The starting design is a 66-residue minibinder that lays its first and third helices against UPF0102 protein KJ781_00470, from the Patescibacteria group. It covers a target helix and the neighboring strands and loops.

Target: MTPKDPRRRFGNRGEDLAAVFFMSKGFRIVARNWSCRAGEIDLICERDGVTRFVEVKTRRTTAYGNPEEAVTPAKLRHLGRAVESYLRAVSASPVRYQIDVLGILTVPGKQPEFHHVENVGT

Starting binder: MVSEEKKEELRQILEAAARYALKRAKNEKKKKDFEELLKEIEEMKVEEDEEELYEKLAEFIRKYRQ

The predicted pose of the binder on its target:
Amino acid sequence: MTPKDPRRRFGNRGEDLAAVFFMSKGFRIVARNWSCRAGEIDLICERDGVTRFVEVKTRRTTAYGNPEEAVTPAKLRHLGRAVESYLRAVSASPVRYQIDVLGILTVPGKQPEFHHVENVGT
Amino acid sequence: MVSEEKKEELRQILEAAARYALKRAKNEKKKKDFEELLKEIEEMKVEEDEEELYEKLAEFIRKYRQ
């Protein structure tokens, strides 16, 4: 165990919470922090033949509105290119999919809040 | 009542995820690991130590990846 784990523990807590959230809803976790030259995908999970490509937005403060509202059209287009690269890299067959956003508020001293916005970018 | 229910909601989410992982455990070691972790989650007093919840979250993820 190295000192890097303590820093990643806090910084990764939002993505860990996201994985647990989707597991609790019956999703299988396919990949986490998948990356290629085209970009990065925070979480990839699957349920009932539909793959969810998930952008995870974590905030530790309530200074602004919901964390998922920070996802811009430009960010979604960038994510879409990463998704295309993923599909080319891992699949020889059609994949039903959608892009989701999960906002997570992890304010210290308060319970986490989950704001799941399904099927964005259509 | 929303804030207090949110603490229990997170514990329930983690409990459901642990039950999911136990159902999918592929060997006796993972089955035993998740049985033990699930028991710890069920016994957790989230209103007293929310940090323990985050520690169990990290432990769950490590064991699930193995």

On the binder's first helix, Leu10, Ile13, Ala17 and Tyr20 meet a largely nonpolar patch that includes target Val20, Phe21, Met23, Pro112 and Phe114. The third helix adds Tyr54, Leu57, Phe60, Ile61 and Tyr64. At the edge, binder Arg24 and Arg65 lie near like charges, target Arg28 and Arg32.

All structures and binding effects here come from evaluating computer-built models, and none is measured. Each design edits the template, the best design up to that point.

## Design 1: both contact helices

Ala17Trp + Tyr54Met + Tyr64Leu changes residues that touch target Val20, Pro112 and Met23, respectively. Predicted affinity decreases, and the binder has no reliable placement. Tryptophan may be too large for the alanine's space, but the loss of two aromatic rings could matter as well.

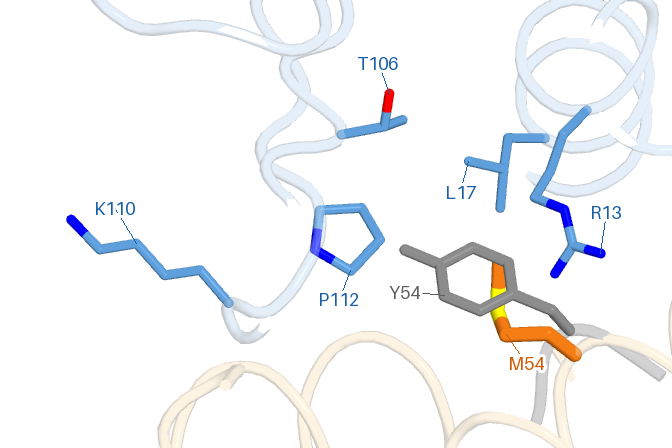
Tyr54Met overlaid on the earlier pose near target Arg13, Leu17 and Pro112, with the old side chain gray, the new one orange and target residues blue. Dashes in these pictures mark polar contacts in a single prediction; a bond that most other predictions lack is treated as absent in the text.

## Design 2: position 14

Leu14Lys puts a charge on the first helix, where the leucine has no consistent contact with the target. The calculation disfavors it and leaves the binding mode uncertain. Target contacts don't explain this, though the leucine may help hold the binder's own helices together.

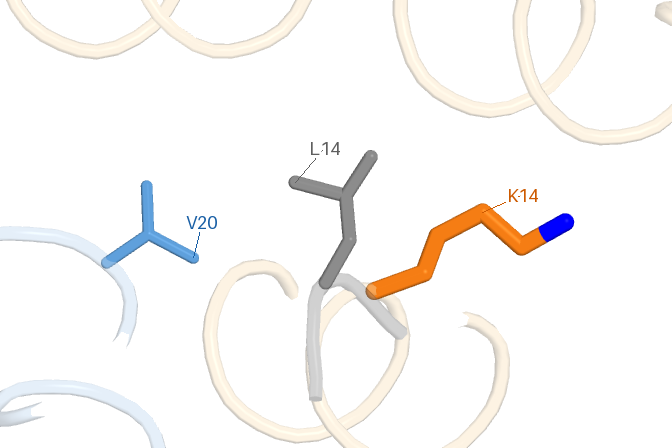
Leu14Lys with target Val20.

## Design 3: position 10

Leu10Arg replaces a side chain resting on target Pro112 and Phe114. Predicted affinity falls, and no dependable pose emerges. Those two rings offer a charged group little compensation for the water it would shed, which probably makes leucine the better partner.

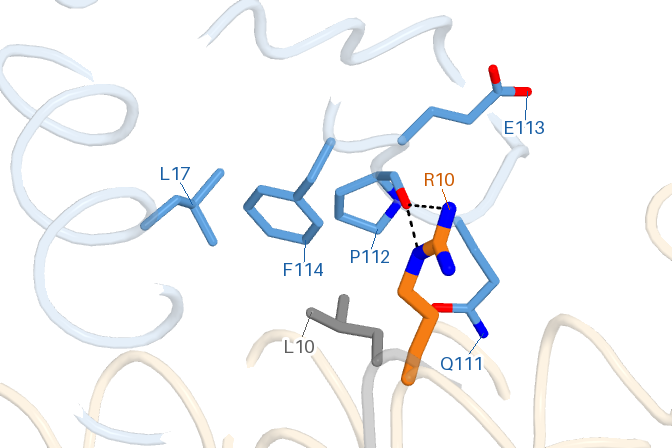
Leu10Arg near target Leu17, Pro112 and Phe114.

## Design 4: position 13

Ile13Lys alters the residue lying against target Phe21, Ser24 and Phe114. This edit is disfavored by the calculation, with no clear docking position. The likely cost is bringing a charge into a snug, mostly nonpolar contact.

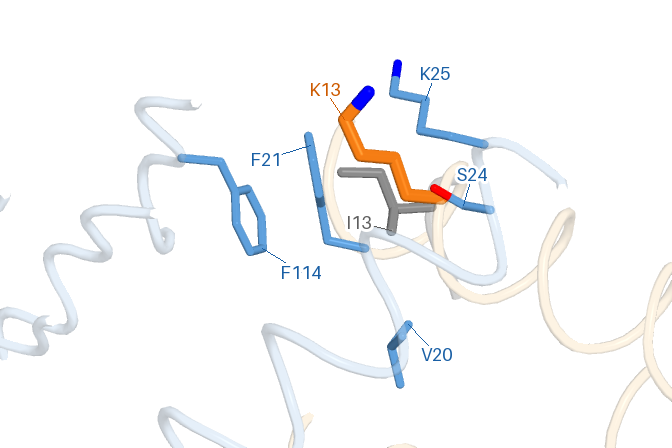
Ile13Lys overlaid on the earlier pose, with target Phe21, Ser24 and Phe114.

## Design 5: position 9

Glu9Phe swaps a first-helix glutamate with no regular target partner for an aromatic ring. Predicted affinity increases sharply, and this design becomes the template.

Phe9 lies against target Gln111, and the pose moves. Binder Lys7 trades target Gln111 for Glu113, binder Glu8 forms a salt bridge with target Lys25, and binder Leu10 reaches target Leu17, while binder Ile13 leaves target Ser24. The ring probably extends the nonpolar face toward the target's loop, although the repositioning may supply part of the gain.

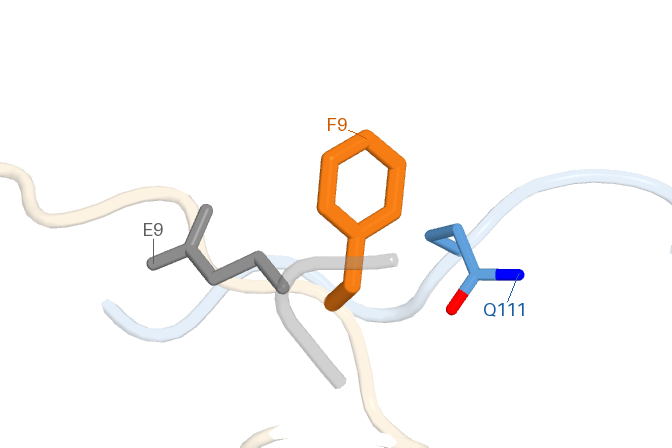
Glu9Phe beside target Gln111.

## Design 6: positions 20, 58 and 64

In Tyr20Asn + Ala58Lys + Tyr64His, both outgoing tyrosines touch target Met23. Tyr20 also meets target Gly26 and Phe27, hydrogen-bonding to the latter's backbone, while Ala58 has no stable contact. Predicted affinity drops steeply, and the pose becomes unreliable. Shrinking both rings may uncover the methionine, but the added lysine could also contribute.

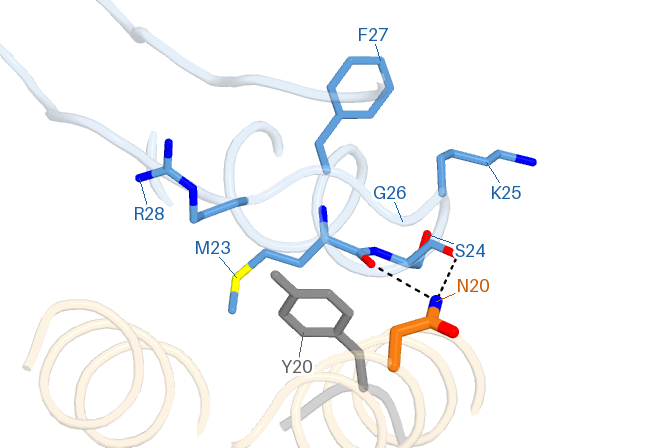
Tyr20Asn near target Met23, Gly26 and Phe27.

## Design 7: along the first helix

Next comes Glu4Ile + Ile13Tyr + Ala17Gly. Glu4 makes a backbone-to-backbone hydrogen bond with target His116 and sits near the like-charged target Glu118. Ile13 touches target Val20, Phe21 and Phe114, and Ala17 touches target Val20 and Met23.

The calculation strongly disfavors the combination and cannot place it with confidence. Tyrosine may crowd the interface, and glycine tends to loosen a helix, but their effects can't be separated here.

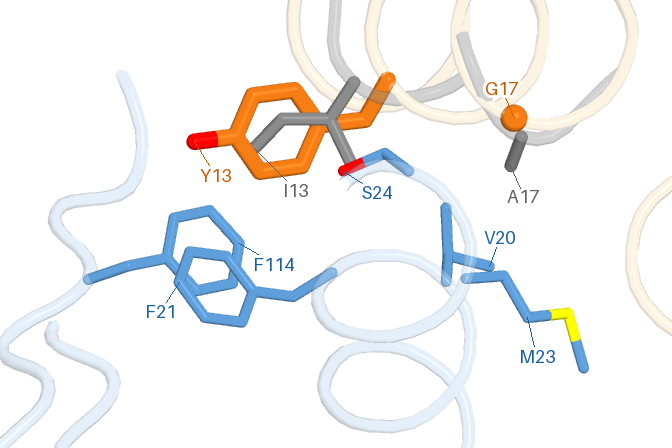
Ile13Tyr and Ala17Gly with target Val20, Phe21, Met23 and Phe114.

## Design 8: positions 1, 14 and 17

Met1Ile + Leu14Phe + Ala17Pro changes the binder's tip, which touches target Val117 and Val120, and two residues facing target Val20. Ala17 also meets target Met23. There is a large decrease in predicted affinity, with no trustworthy pose. Proline is a natural suspect because it interrupts a helix's hydrogen bonds, though it isn't tested alone.

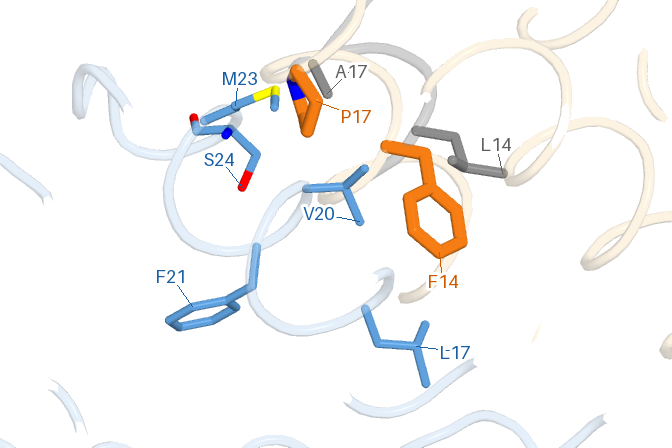
Ala17Pro and Leu14Phe overlaid on the earlier pose, near target Leu17, Val20 and Met23.

## Design 9: position 16

Ala16Ile enlarges the side chain next to target Ser24. It is heavily disfavored by the calculation, and the binder's placement is uncertain. In this template's pose, there may be too little room for a branched residue.

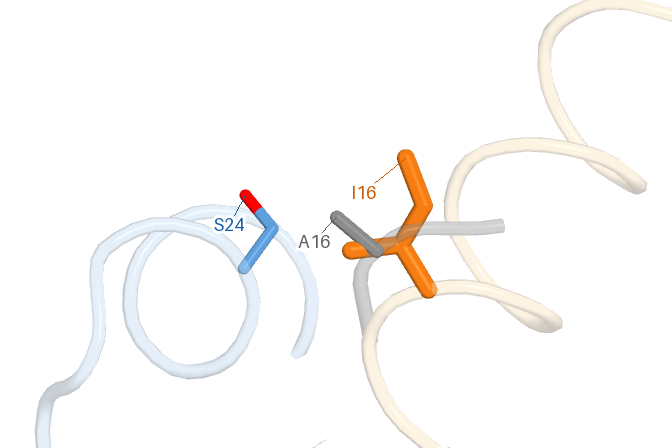
Ala16Ile beside target Ser24.

## Design 10: a change of branching

Ile13Leu keeps the size of the residue touching target Val20, Phe21 and Phe114 but moves its branch point. Predicted affinity falls a long way, and no convincing pose remains. Since the chemistry is so similar, the likely issue is shape within this particular arrangement of the helices.

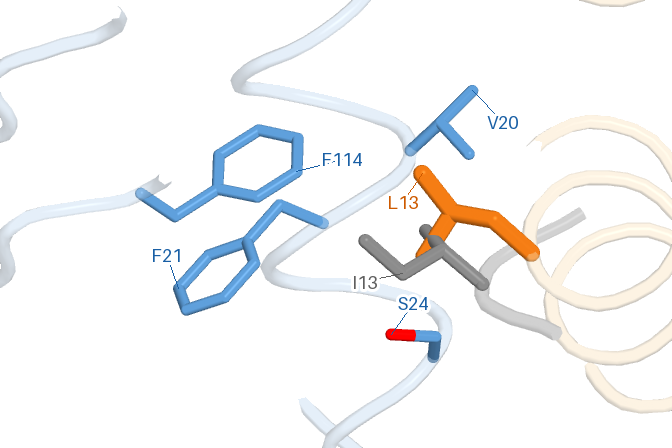
Ile13Leu among target Val20, Phe21 and Phe114.

## Design 11: position 57

Leu57Met changes a third-helix residue in contact with target Asp16, Leu17 and Val20. The calculation disfavors it by a wide margin.

Met57 keeps target Leu17 and Val20 but loses Asp16, and the binder shifts. New contacts include a salt bridge from binder Glu55 to target Arg9, while those that binder Lys7, Glu8 and Leu10 gained in design 5 disappear. Compact leucine may seat this helix better than flexible methionine.

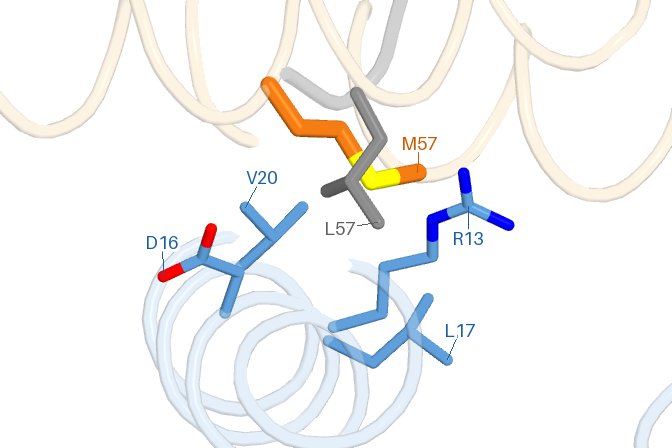
Leu57Met with target Asp16, Leu17 and Val20.

## Design 12: positions 13, 20 and 65

Ile13Leu + Tyr20Asn + Arg65Leu combines two edits seen earlier with a new one. In the template, Ile13 touches target Val20, Phe21 and Phe114, Tyr20 covers target Met23, Gly26 and Phe27, and Arg65 lies near target Arg32. Predicted affinity increases, so all three edits enter the template.

Leu13 retains target Val20 and Phe114, Asn20 hydrogen-bonds to the backbone of target Met23 and Ser24, and Leu65 meets target Ile29. The pose shifts, bringing binder Lys6 onto target Gln111 and Pro112 and binder Phe9 onto that same proline. The contacts that binder Lys7, Glu8 and Leu10 gained in design 5 are lost.

Removing charge repulsion plausibly helps, as might the backbone hydrogen bonds, but no single edit can take the credit. Ile13Leu is strongly disfavored alone, so its effect appears to depend on its companions.

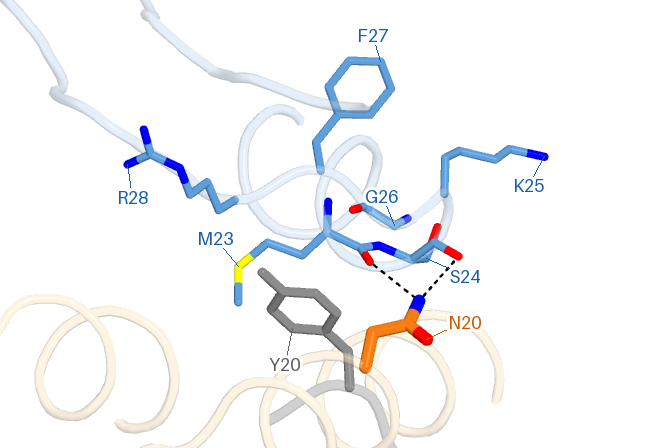
Tyr20Asn with target Met23, Ser24 and Gly26.

## Design 13: position 17

Ala17Met lengthens a side chain nestled against target Val20, Met23 and Ser24. Predicted affinity decreases greatly, and the pose is unresolved. This isolated edit suggests that the helices approach too closely here for a long side chain. The earlier designs carrying tryptophan, glycine or proline are also consistent with a need for a small, helix-friendly residue.

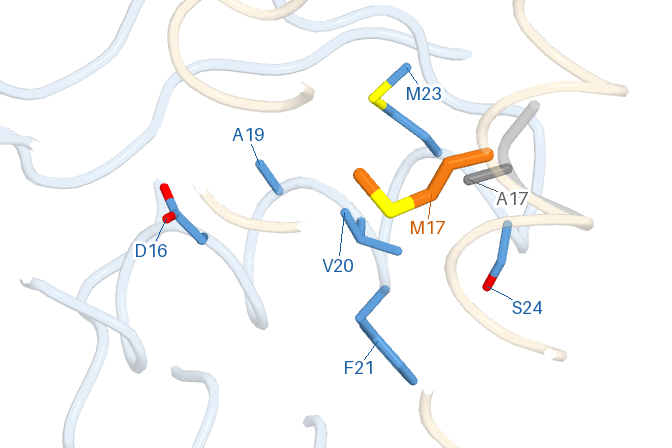
Ala17Met overlaid on the earlier pose, with target Val20, Met23 and Ser24.

## Design 14: positions 13, 54 and 58

Leu13Ile + Tyr54Lys + Ala58Arg restores the original isoleucine and adds two positive charges. Leu13 touches target Val20 and Phe114, Tyr54 lies on target Arg13 and Leu17, and Ala58 just grazes target Asp16. The set is strongly disfavored by the calculation and has no reliable placement. Lysine may be repelled by target Arg13, though any of the edits could contribute.

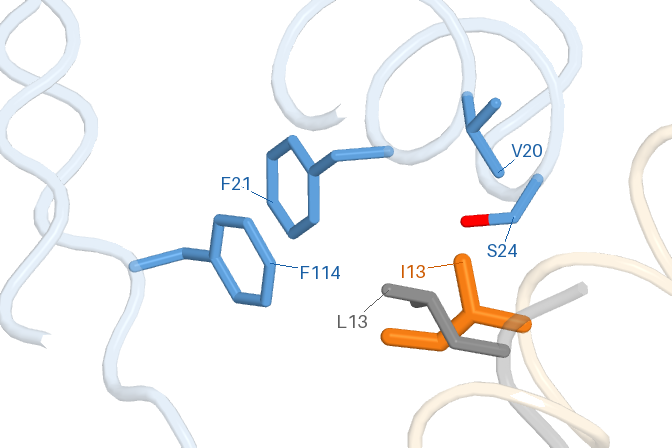
Leu13Ile near target Val20, Phe21 and Phe114.

## Design 15: a binder loop

Val46Gly removes a loop side chain that makes no lasting target contact. The calculation favors it, and the edit is carried into the template. Gly46 has no steady partner either, so contacts don't explain the gain. Glycine's backbone freedom may ease the turn into the third helix.

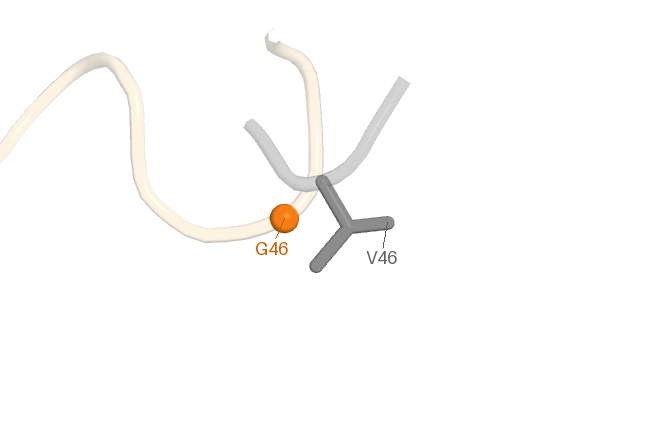
Val46Gly, with no target residue close enough to be drawn.

## Design 16: position 6

Lys6Thr shortens a side chain running along target Lys110, Gln111 and Pro112. Predicted affinity is essentially unchanged, and the template keeps lysine. Thr6 touches only target Gln111 and hydrogen-bonds to its backbone, while binder Leu65 picks up target Ile29. The new interactions may roughly offset the lost packing.

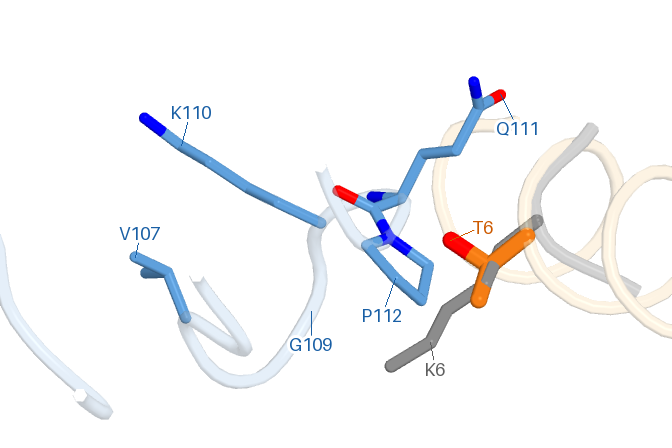
Lys6Thr beside target Lys110, Gln111 and Pro112.

## Design 17: position 64

Tyr64His replaces a ring that rests on target Met23 and Ile29 and hydrogen-bonds to the Ile29 backbone. Predicted affinity decreases.

His64 preserves these interactions and adds target Arg28, and binder Asn20, Ile61 and Leu65 gain contacts too. The contacts therefore don't account for the decline. Tyrosine's larger, less polar ring may simply cover this patch better.

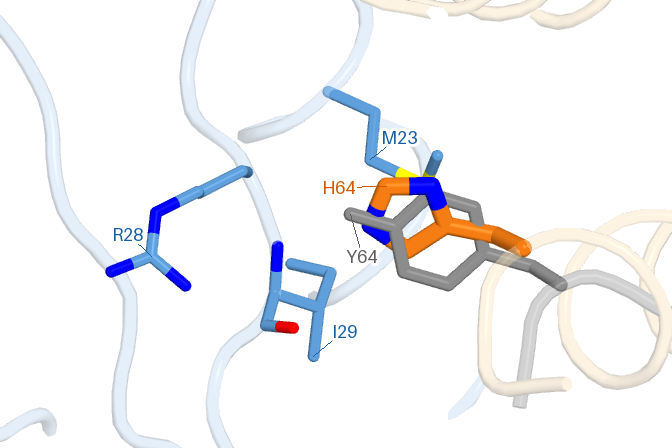
Tyr64His with target Met23, Arg28 and Ile29.

## Design 18: position 16 again

Ala16Ile is now made on the updated template, where the alanine still touches target Ser24. Predicted affinity stays about level, and the edit is not kept. Ile16 holds the contact, while binder Ala17 loses its own with that serine. The pose shift since design 9 may have made room for isoleucine without offering it anything extra.

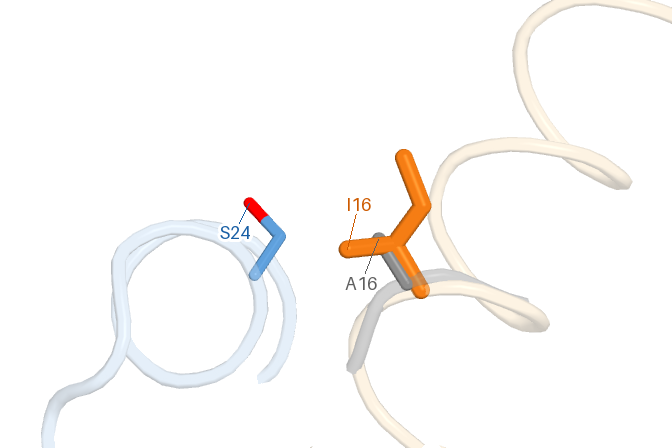
Ala16Ile next to target Ser24.

## What the target wants

The best design overall is design 15, carrying Glu9Phe + Ile13Leu + Tyr20Asn + Val46Gly + Arg65Leu. Its interface is modelled with confidence, and its predicted affinity is far above that of the start.

Final binder: MVSEEKKEFLRQLLEAAARNALKRAKNEKKKKDFEELLKEIEEMKGEEDEEELYEKLAEFIRKYLQ

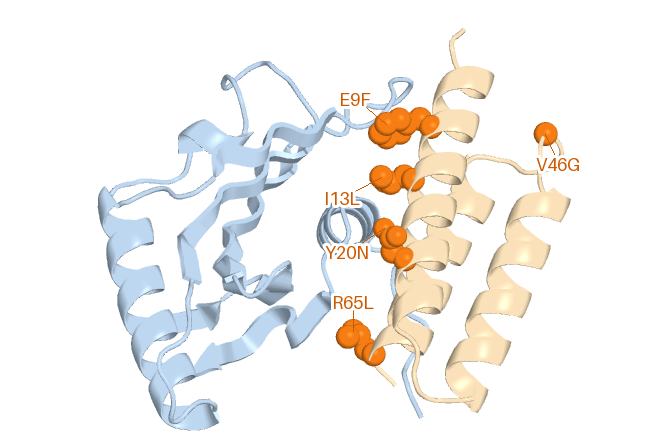
The whole final complex, with the target pale blue, the binder pale orange and side chains that differ from the start as orange spheres.

The predictions favor a continuous nonpolar face across two binder helices. On the first, an aromatic Phe9 and aliphatic Leu10 and Leu13 cover the area around target Pro112, Phe114 and Val20, while a small Ala17 allows a close approach. On the third, Leu57, Phe60 and Ile61 gather around target Val20, flanked by Tyr54 on target Arg13 and Leu17 and Tyr64 on target Met23 and Ile29.

Polar groups sit at the rim of the model. Binder Asn20, Arg24 and Tyr64 hydrogen-bond to the target's backbone, and binder Glu51 pairs with target Arg9 and Arg13. Beside target Arg32, the favored combination has an uncharged Leu65. Away from the interface, the calculation prefers glycine to valine at binder position 46.

On the binder, the predictions argue against positive charges at positions 10, 13 and 14, bulk at 17, methionine at 57 and histidine at 64. Position 6 accepts either lysine or threonine. Leucine at 13 and isoleucine at 16 depend on their surroundings, so both need judging afresh whenever the pose moves.